Nanobody mutations against an archaeal RNA ligase superfamily protein

The target is a 2'-5' RNA ligase superfamily protein from Archaea.

Target sequence: MFSLNILAPGSVERLAEDLFPHLSPFESVRDRHTLVVKRLEGEESLPRIRERLRSALSGRPPFEVRTDGIDYFGRPTRGEGPVVYLRIESPGLYDLHETLCREFGVVAEMEGEEYTPHVTLARGGRISDAEELAKRDVDDVRWTVNRLAVWDARYREAAARLPLRG

Starting nanobody, numbered sequentially: QVQLQESGGGLVQAGGSLRLSCAASGTINYGDYMGWYRQAPGKEREFVATIRRLGATKYADSVKGRFTISRDNAKNTVYLQMNSLKPEDTAVYYCAVVRRPNVENVGNVNYWGQGTQVTVSS

All structures and binding outcomes here are computed, not measured.

Q: Nanobody Arg52 hydrogen-bonds to target Tyr94, Thr116 and the Tyr115 backbone, and nanobody Asn102 to target Tyr72. What do Arg52Gln and Asn102Asp do?

A: The candidate is predicted to bind more weakly, so the start remains the working design. It cannot be placed reliably, but added negative charge may suit this acidic surface poorly.

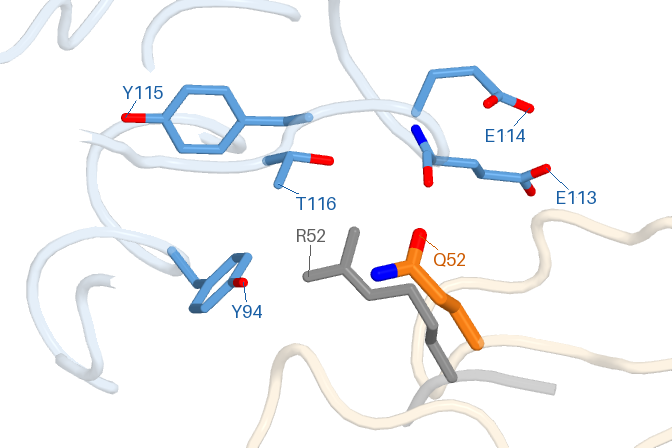
Arg52Gln near target Tyr94 and Thr116, with the old side chain gray, the new orange and target residues blue. These views use one predicted model apiece and draw its polar contacts as dashes; the text follows the consensus of the predictions, so the two can differ.

Q: Nanobody Tyr30 rests against target Pro91 and Tyr94, and nanobody Leu54 against that same tyrosine. How do Tyr30Trp and Leu54Val fare?

A: They give a predicted loss, with no dependable pose. The fit around target Tyr94 may be sensitive to shape.

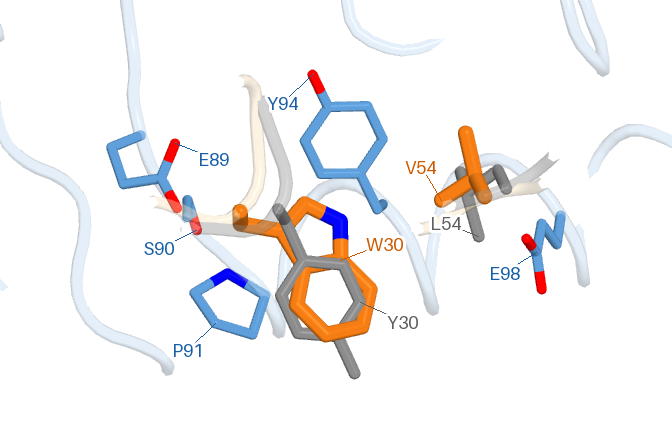
Tyr30Trp and Leu54Val near target Pro91 and Tyr94.

Q: The nanobody's Gly31 backbone hydrogen-bonds to target Glu89, while its Gly55 grazes target Glu113 and its Ala56 packs there. What follows from Gly31His, Gly55Ala and Ala56Phe?

A: Predicted binding weakens. The new contacts are uncertain, though enlarging three small residues could crowd the interface.

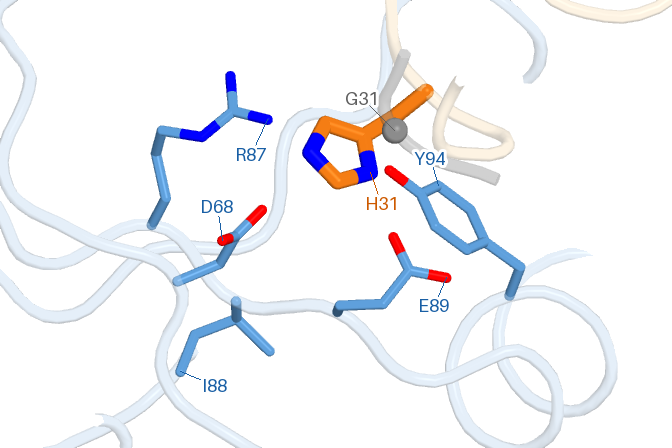
Gly31His near target Arg87 and Glu89.

Q: What about Gly31Glu and Ala56Val, at the same contacts with target Glu89 and Glu113?

A: This is a predicted loss, without a trustworthy pose. Target Glu89 may repel the new glutamate.

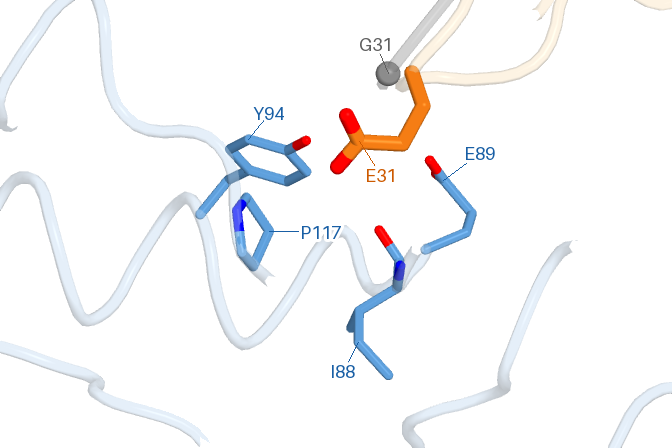
Gly31Glu overlaid on the earlier pose, near target Glu89.

Q: Nanobody Arg99 hydrogen-bonds through its backbone to target Arg87. What if Arg99Asp joins Gly55Arg and Asn102Ile, beside target Glu113 and Tyr72 respectively?

A: The candidate is expected to bind more weakly. Its placement is unclear, and no single mutation can be blamed.

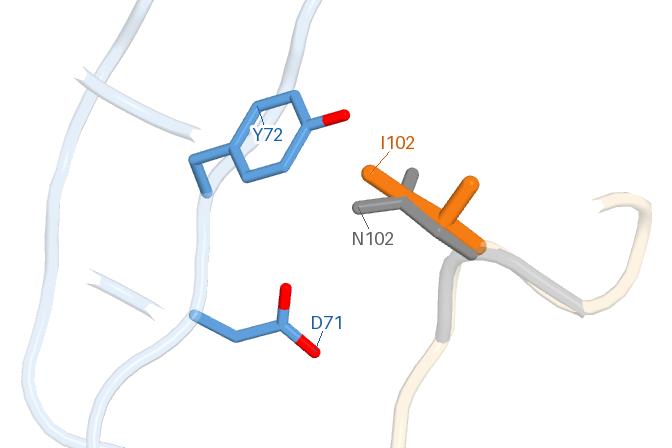
Asn102Ile overlaid on the earlier pose, near target Asp71 and Tyr72.

Q: Gly31Gln, Gly55Tyr and Asn102Phe replace residues facing target Glu89, Glu113 and Tyr72. What results?

A: Weaker binding is predicted, with no settled pose. Nanobody position 31 may need glycine's small size or backbone flexibility.

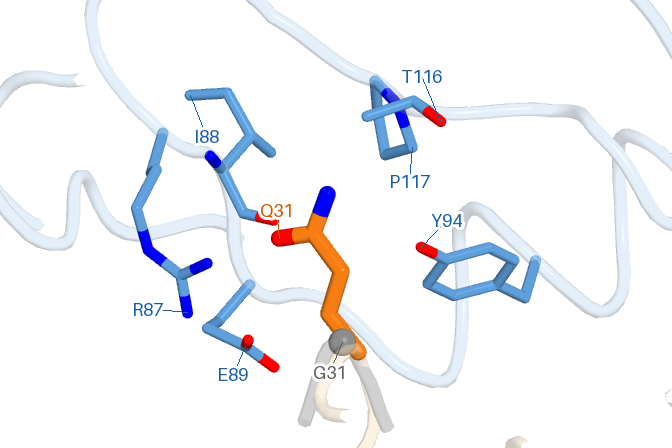
Gly31Gln near target Glu89 and Tyr94.

Q: Nanobody Arg100 hydrogen-bonds to the backbones of target Ile70 and Ala134 and lies against target Asp71. How does Arg100Tyr fare with Arg99Met and Asn102Tyr, at the contacts with target Arg87 and Tyr72?

A: The set brings a predicted loss. Its contacts are unresolved, but removing two arginines near an aspartate plausibly costs attraction.

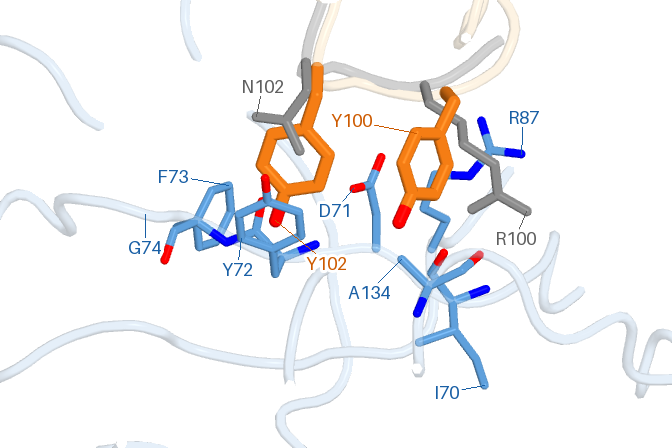
Arg100Tyr and Asn102Tyr overlaid on the earlier pose, near target Asp71 and Tyr72.

Q: Nanobody Asn29 and Gly31 both touch target Glu89. What do Asn29Thr and Gly31Leu do alongside Arg100Tyr, next to target Asp71?

A: Modelled binding is weaker and the pose unreliable. Losing either the glycine or the arginine could be responsible.

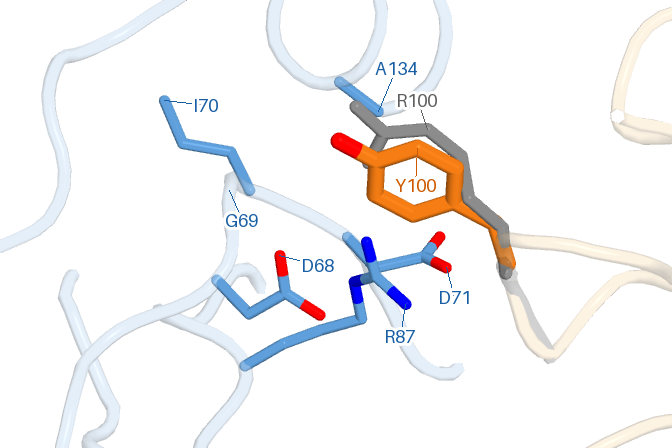
Arg100Tyr overlaid on the earlier pose, near target Asp71 and Ala134.

Q: Asn29Arg, Tyr30Met and Leu54Phe change the residues covering target Glu89, Pro91 and Tyr94. Which way does the prediction move?

A: It moves toward weaker binding. Disturbed packing around target Tyr94 is possible, but no reliable structure shows it.

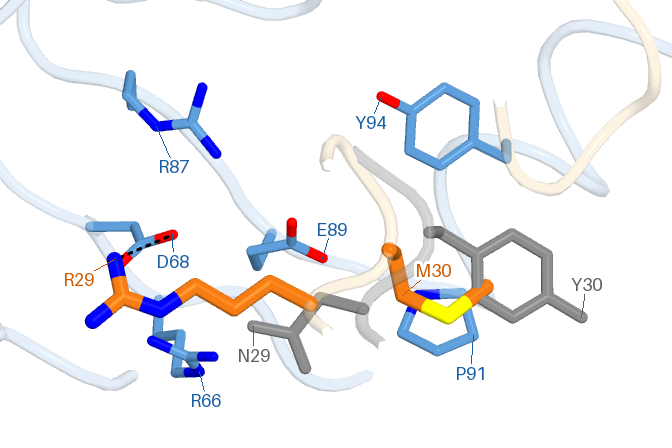
Asn29Arg and Tyr30Met near target Glu89, Pro91 and Tyr94.

Q: Tyr30Asn, Arg52Met and Gly55Trp alter contacts that include target Pro91, Thr116 and Glu113, respectively. What is the effect?

A: A predicted loss leaves the start as the working design. The pose is uncertain, though the missing tyrosine ring or positive charge may matter.

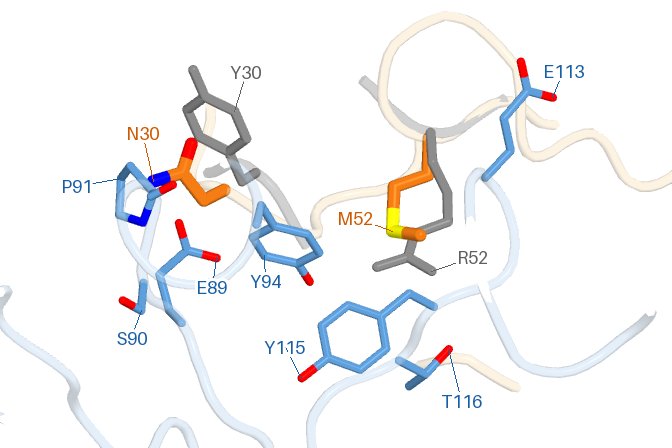
Arg52Met and Tyr30Asn overlaid on the earlier pose, near target Pro91, Tyr94 and Thr116.

Q: Nanobody Pro101 sits against target Asp71. What happens when Pro101Arg accompanies Asn29Tyr, beside target Glu89, and Arg52Lys, at the hydrogen bonds to target Tyr94, Tyr115 and Thr116?

A: The candidate is predicted to bind far more tightly and becomes the working design. Its Tyr29 still packs against target Glu89 and adds packing and a hydrogen bond with target Arg66. Its Lys52 keeps the bonds to target Tyr115 and Thr116, but not Tyr94. Its Arg101 meets target Phe73 and hydrogen-bonds to target Thr116 and, through its backbone, Asp71.

Proline lacks a backbone NH, so replacing it may enable that last bond, while tyrosine reaches farther than asparagine. The individual contributions cannot be separated.

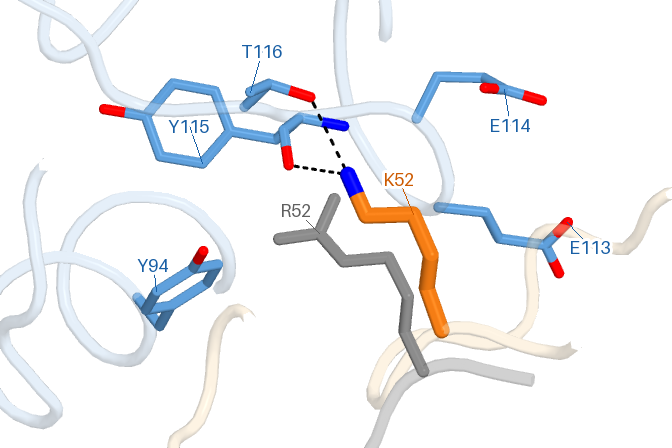
Arg52Lys near target Tyr94, Tyr115 and Thr116.

Q: Nanobody Arg99 now only brushes target Asp71 and Arg87, while nanobody Arg101 contacts target Asp71, Phe73 and Thr116. What do Arg99Lys and Arg101Leu do?

A: They yield a predicted gain, and both enter the working design. Nanobody Lys99 forms a salt bridge with target Asp68 and, despite their like charges, packs against target Arg87 with a backbone hydrogen bond. Nanobody Leu101 keeps the backbone bond to target Asp71 and nestles against target Phe73 and Tyr85.

Elsewhere, nanobody Asp32 gains a salt bridge to target Arg87, though it also nears the target's negative Asp68. Better charge pairing and a hydrophobic partner for the aromatic rings may both help.

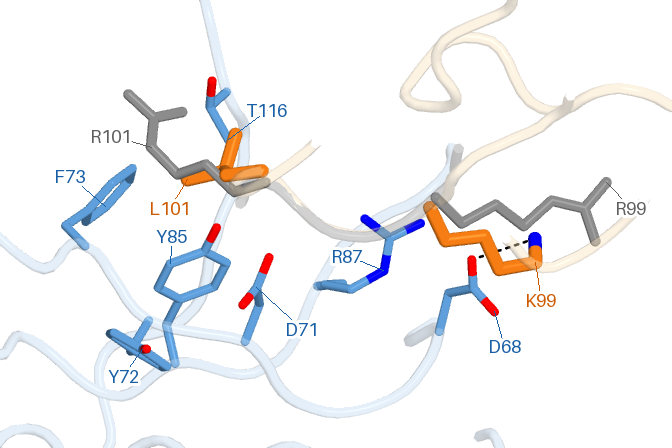
Arg101Leu and Arg99Lys near target Asp68, Phe73, Tyr85 and Arg87.

Q: Nanobody Tyr29 hydrogen-bonds to target Arg66 and leans on target Asp68 and Glu89, while nanobody Tyr30 covers target Pro91 and Tyr94. How do Tyr29Arg and Tyr30Ser fare?

A: The candidate is predicted to bind more weakly and is dropped. Its Arg29 gains a salt bridge with target Asp68 but puts positive charge beside target Arg66. Its Ser30 retains the packing partners and adds hydrogen bonds to target Glu89 and the Ser90 backbone. These bonds may not repay the repulsion and lost aromatic surface.

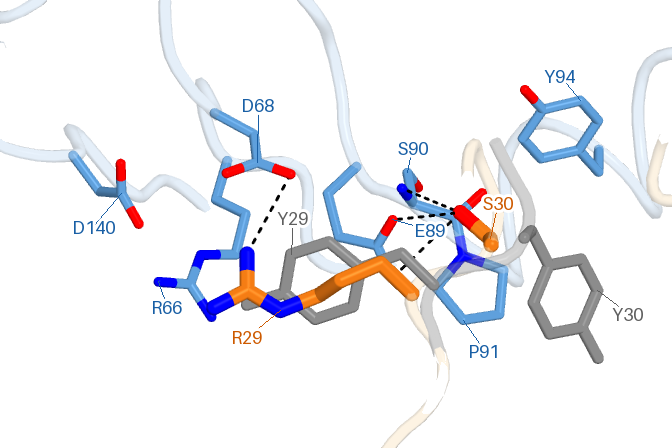
Tyr29Arg and Tyr30Ser near target Arg66, Asp68 and Glu89.

Q: Nanobody Leu54 touches target Tyr94 and Glu98, nanobody Arg100 forms salt bridges with target Asp71 and Glu131, and nanobody Leu101 meets target Phe73 and Tyr85. What comes of Leu54Asn, Arg100Ile and Leu101Tyr?

A: The predicted loss is large, and no credible pose emerges. Isoleucine cannot form those salt bridges, and replacing the leucines may spoil their packing.

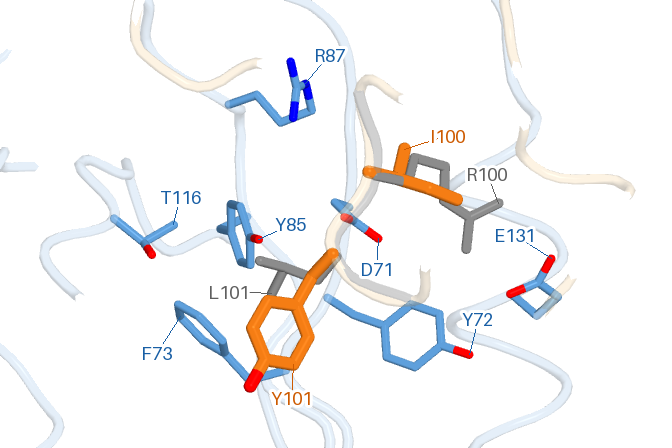
Arg100Ile and Leu101Tyr overlaid on the earlier pose, near target Asp71, Phe73 and Glu131.

Q: Tyr29Arg, Tyr30His and Leu54Phe replace residues whose partners include target Arg66, Pro91, Tyr94 and Glu98. How does this candidate compare?

A: It is predicted to bind far more weakly, so the working design stands. Its Arg29 pairs with target Asp68 and Asp140 but sits near target Arg66, and its His30 adds a hydrogen bond to target Glu89. Its Phe54 loses contact with target Glu98, and its Lys99 loses the salt bridge to target Asp68. The new arginine may compete with that lysine for the aspartate.

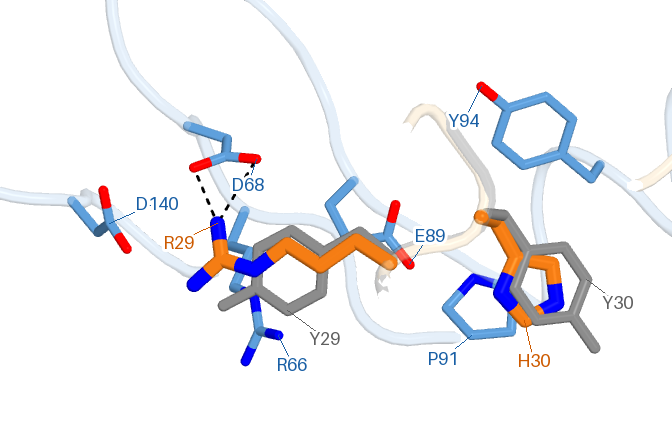
Tyr29Arg and Tyr30His near target Arg66, Asp68, Glu89 and Asp140.

The best design carries Asn29Tyr, Arg52Lys, Arg99Lys and Pro101Leu, and is predicted to bind far more tightly than the start.

Final sequence: QVQLQESGGGLVQAGGSLRLSCAASGTIYYGDYMGWYRQAPGKEREFVATIKRLGATKYADSVKGRFTISRDNAKNTVYLQMNSLKPEDTAVYYCAVVKRLNVENVGNVNYWGQGTQVTVSS

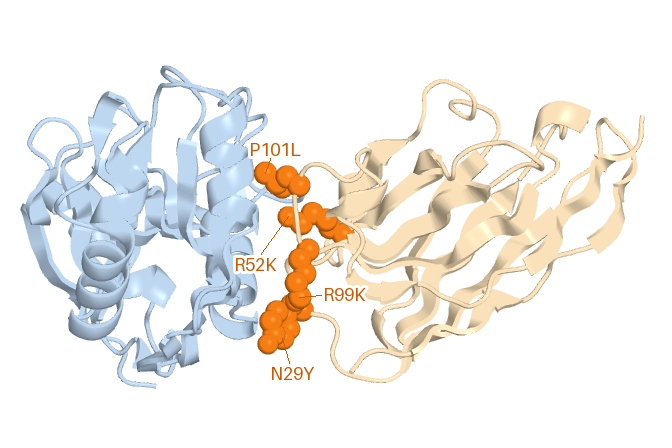
The final complex, with the target pale blue, the nanobody pale orange and side chains that differ from the start as orange spheres.

The predictions favor a binder that pairs positive charges with the target's acidic residues and covers its aromatic patches, although every preference is inferred from grouped mutations. In CDR3, that means Lys99 for target Asp68, Arg100 for target Asp71 and Glu131, and hydrophobic Leu101 for target Phe73 and Tyr85. In CDR1, they favor Tyr29 reaching target Arg66, Tyr30 over target Pro91 and Tyr94, and glycine at 31. In CDR2, they favor a positive residue such as Lys52 by the target's Tyr115 backbone, with Leu54 against target Tyr94 and Glu98.

They disfavor enlarging nanobody positions 31, 55 and 56, removing the positive charge at 52, 99 or 100, and placing arginine at 29, even where it offers new salt bridges.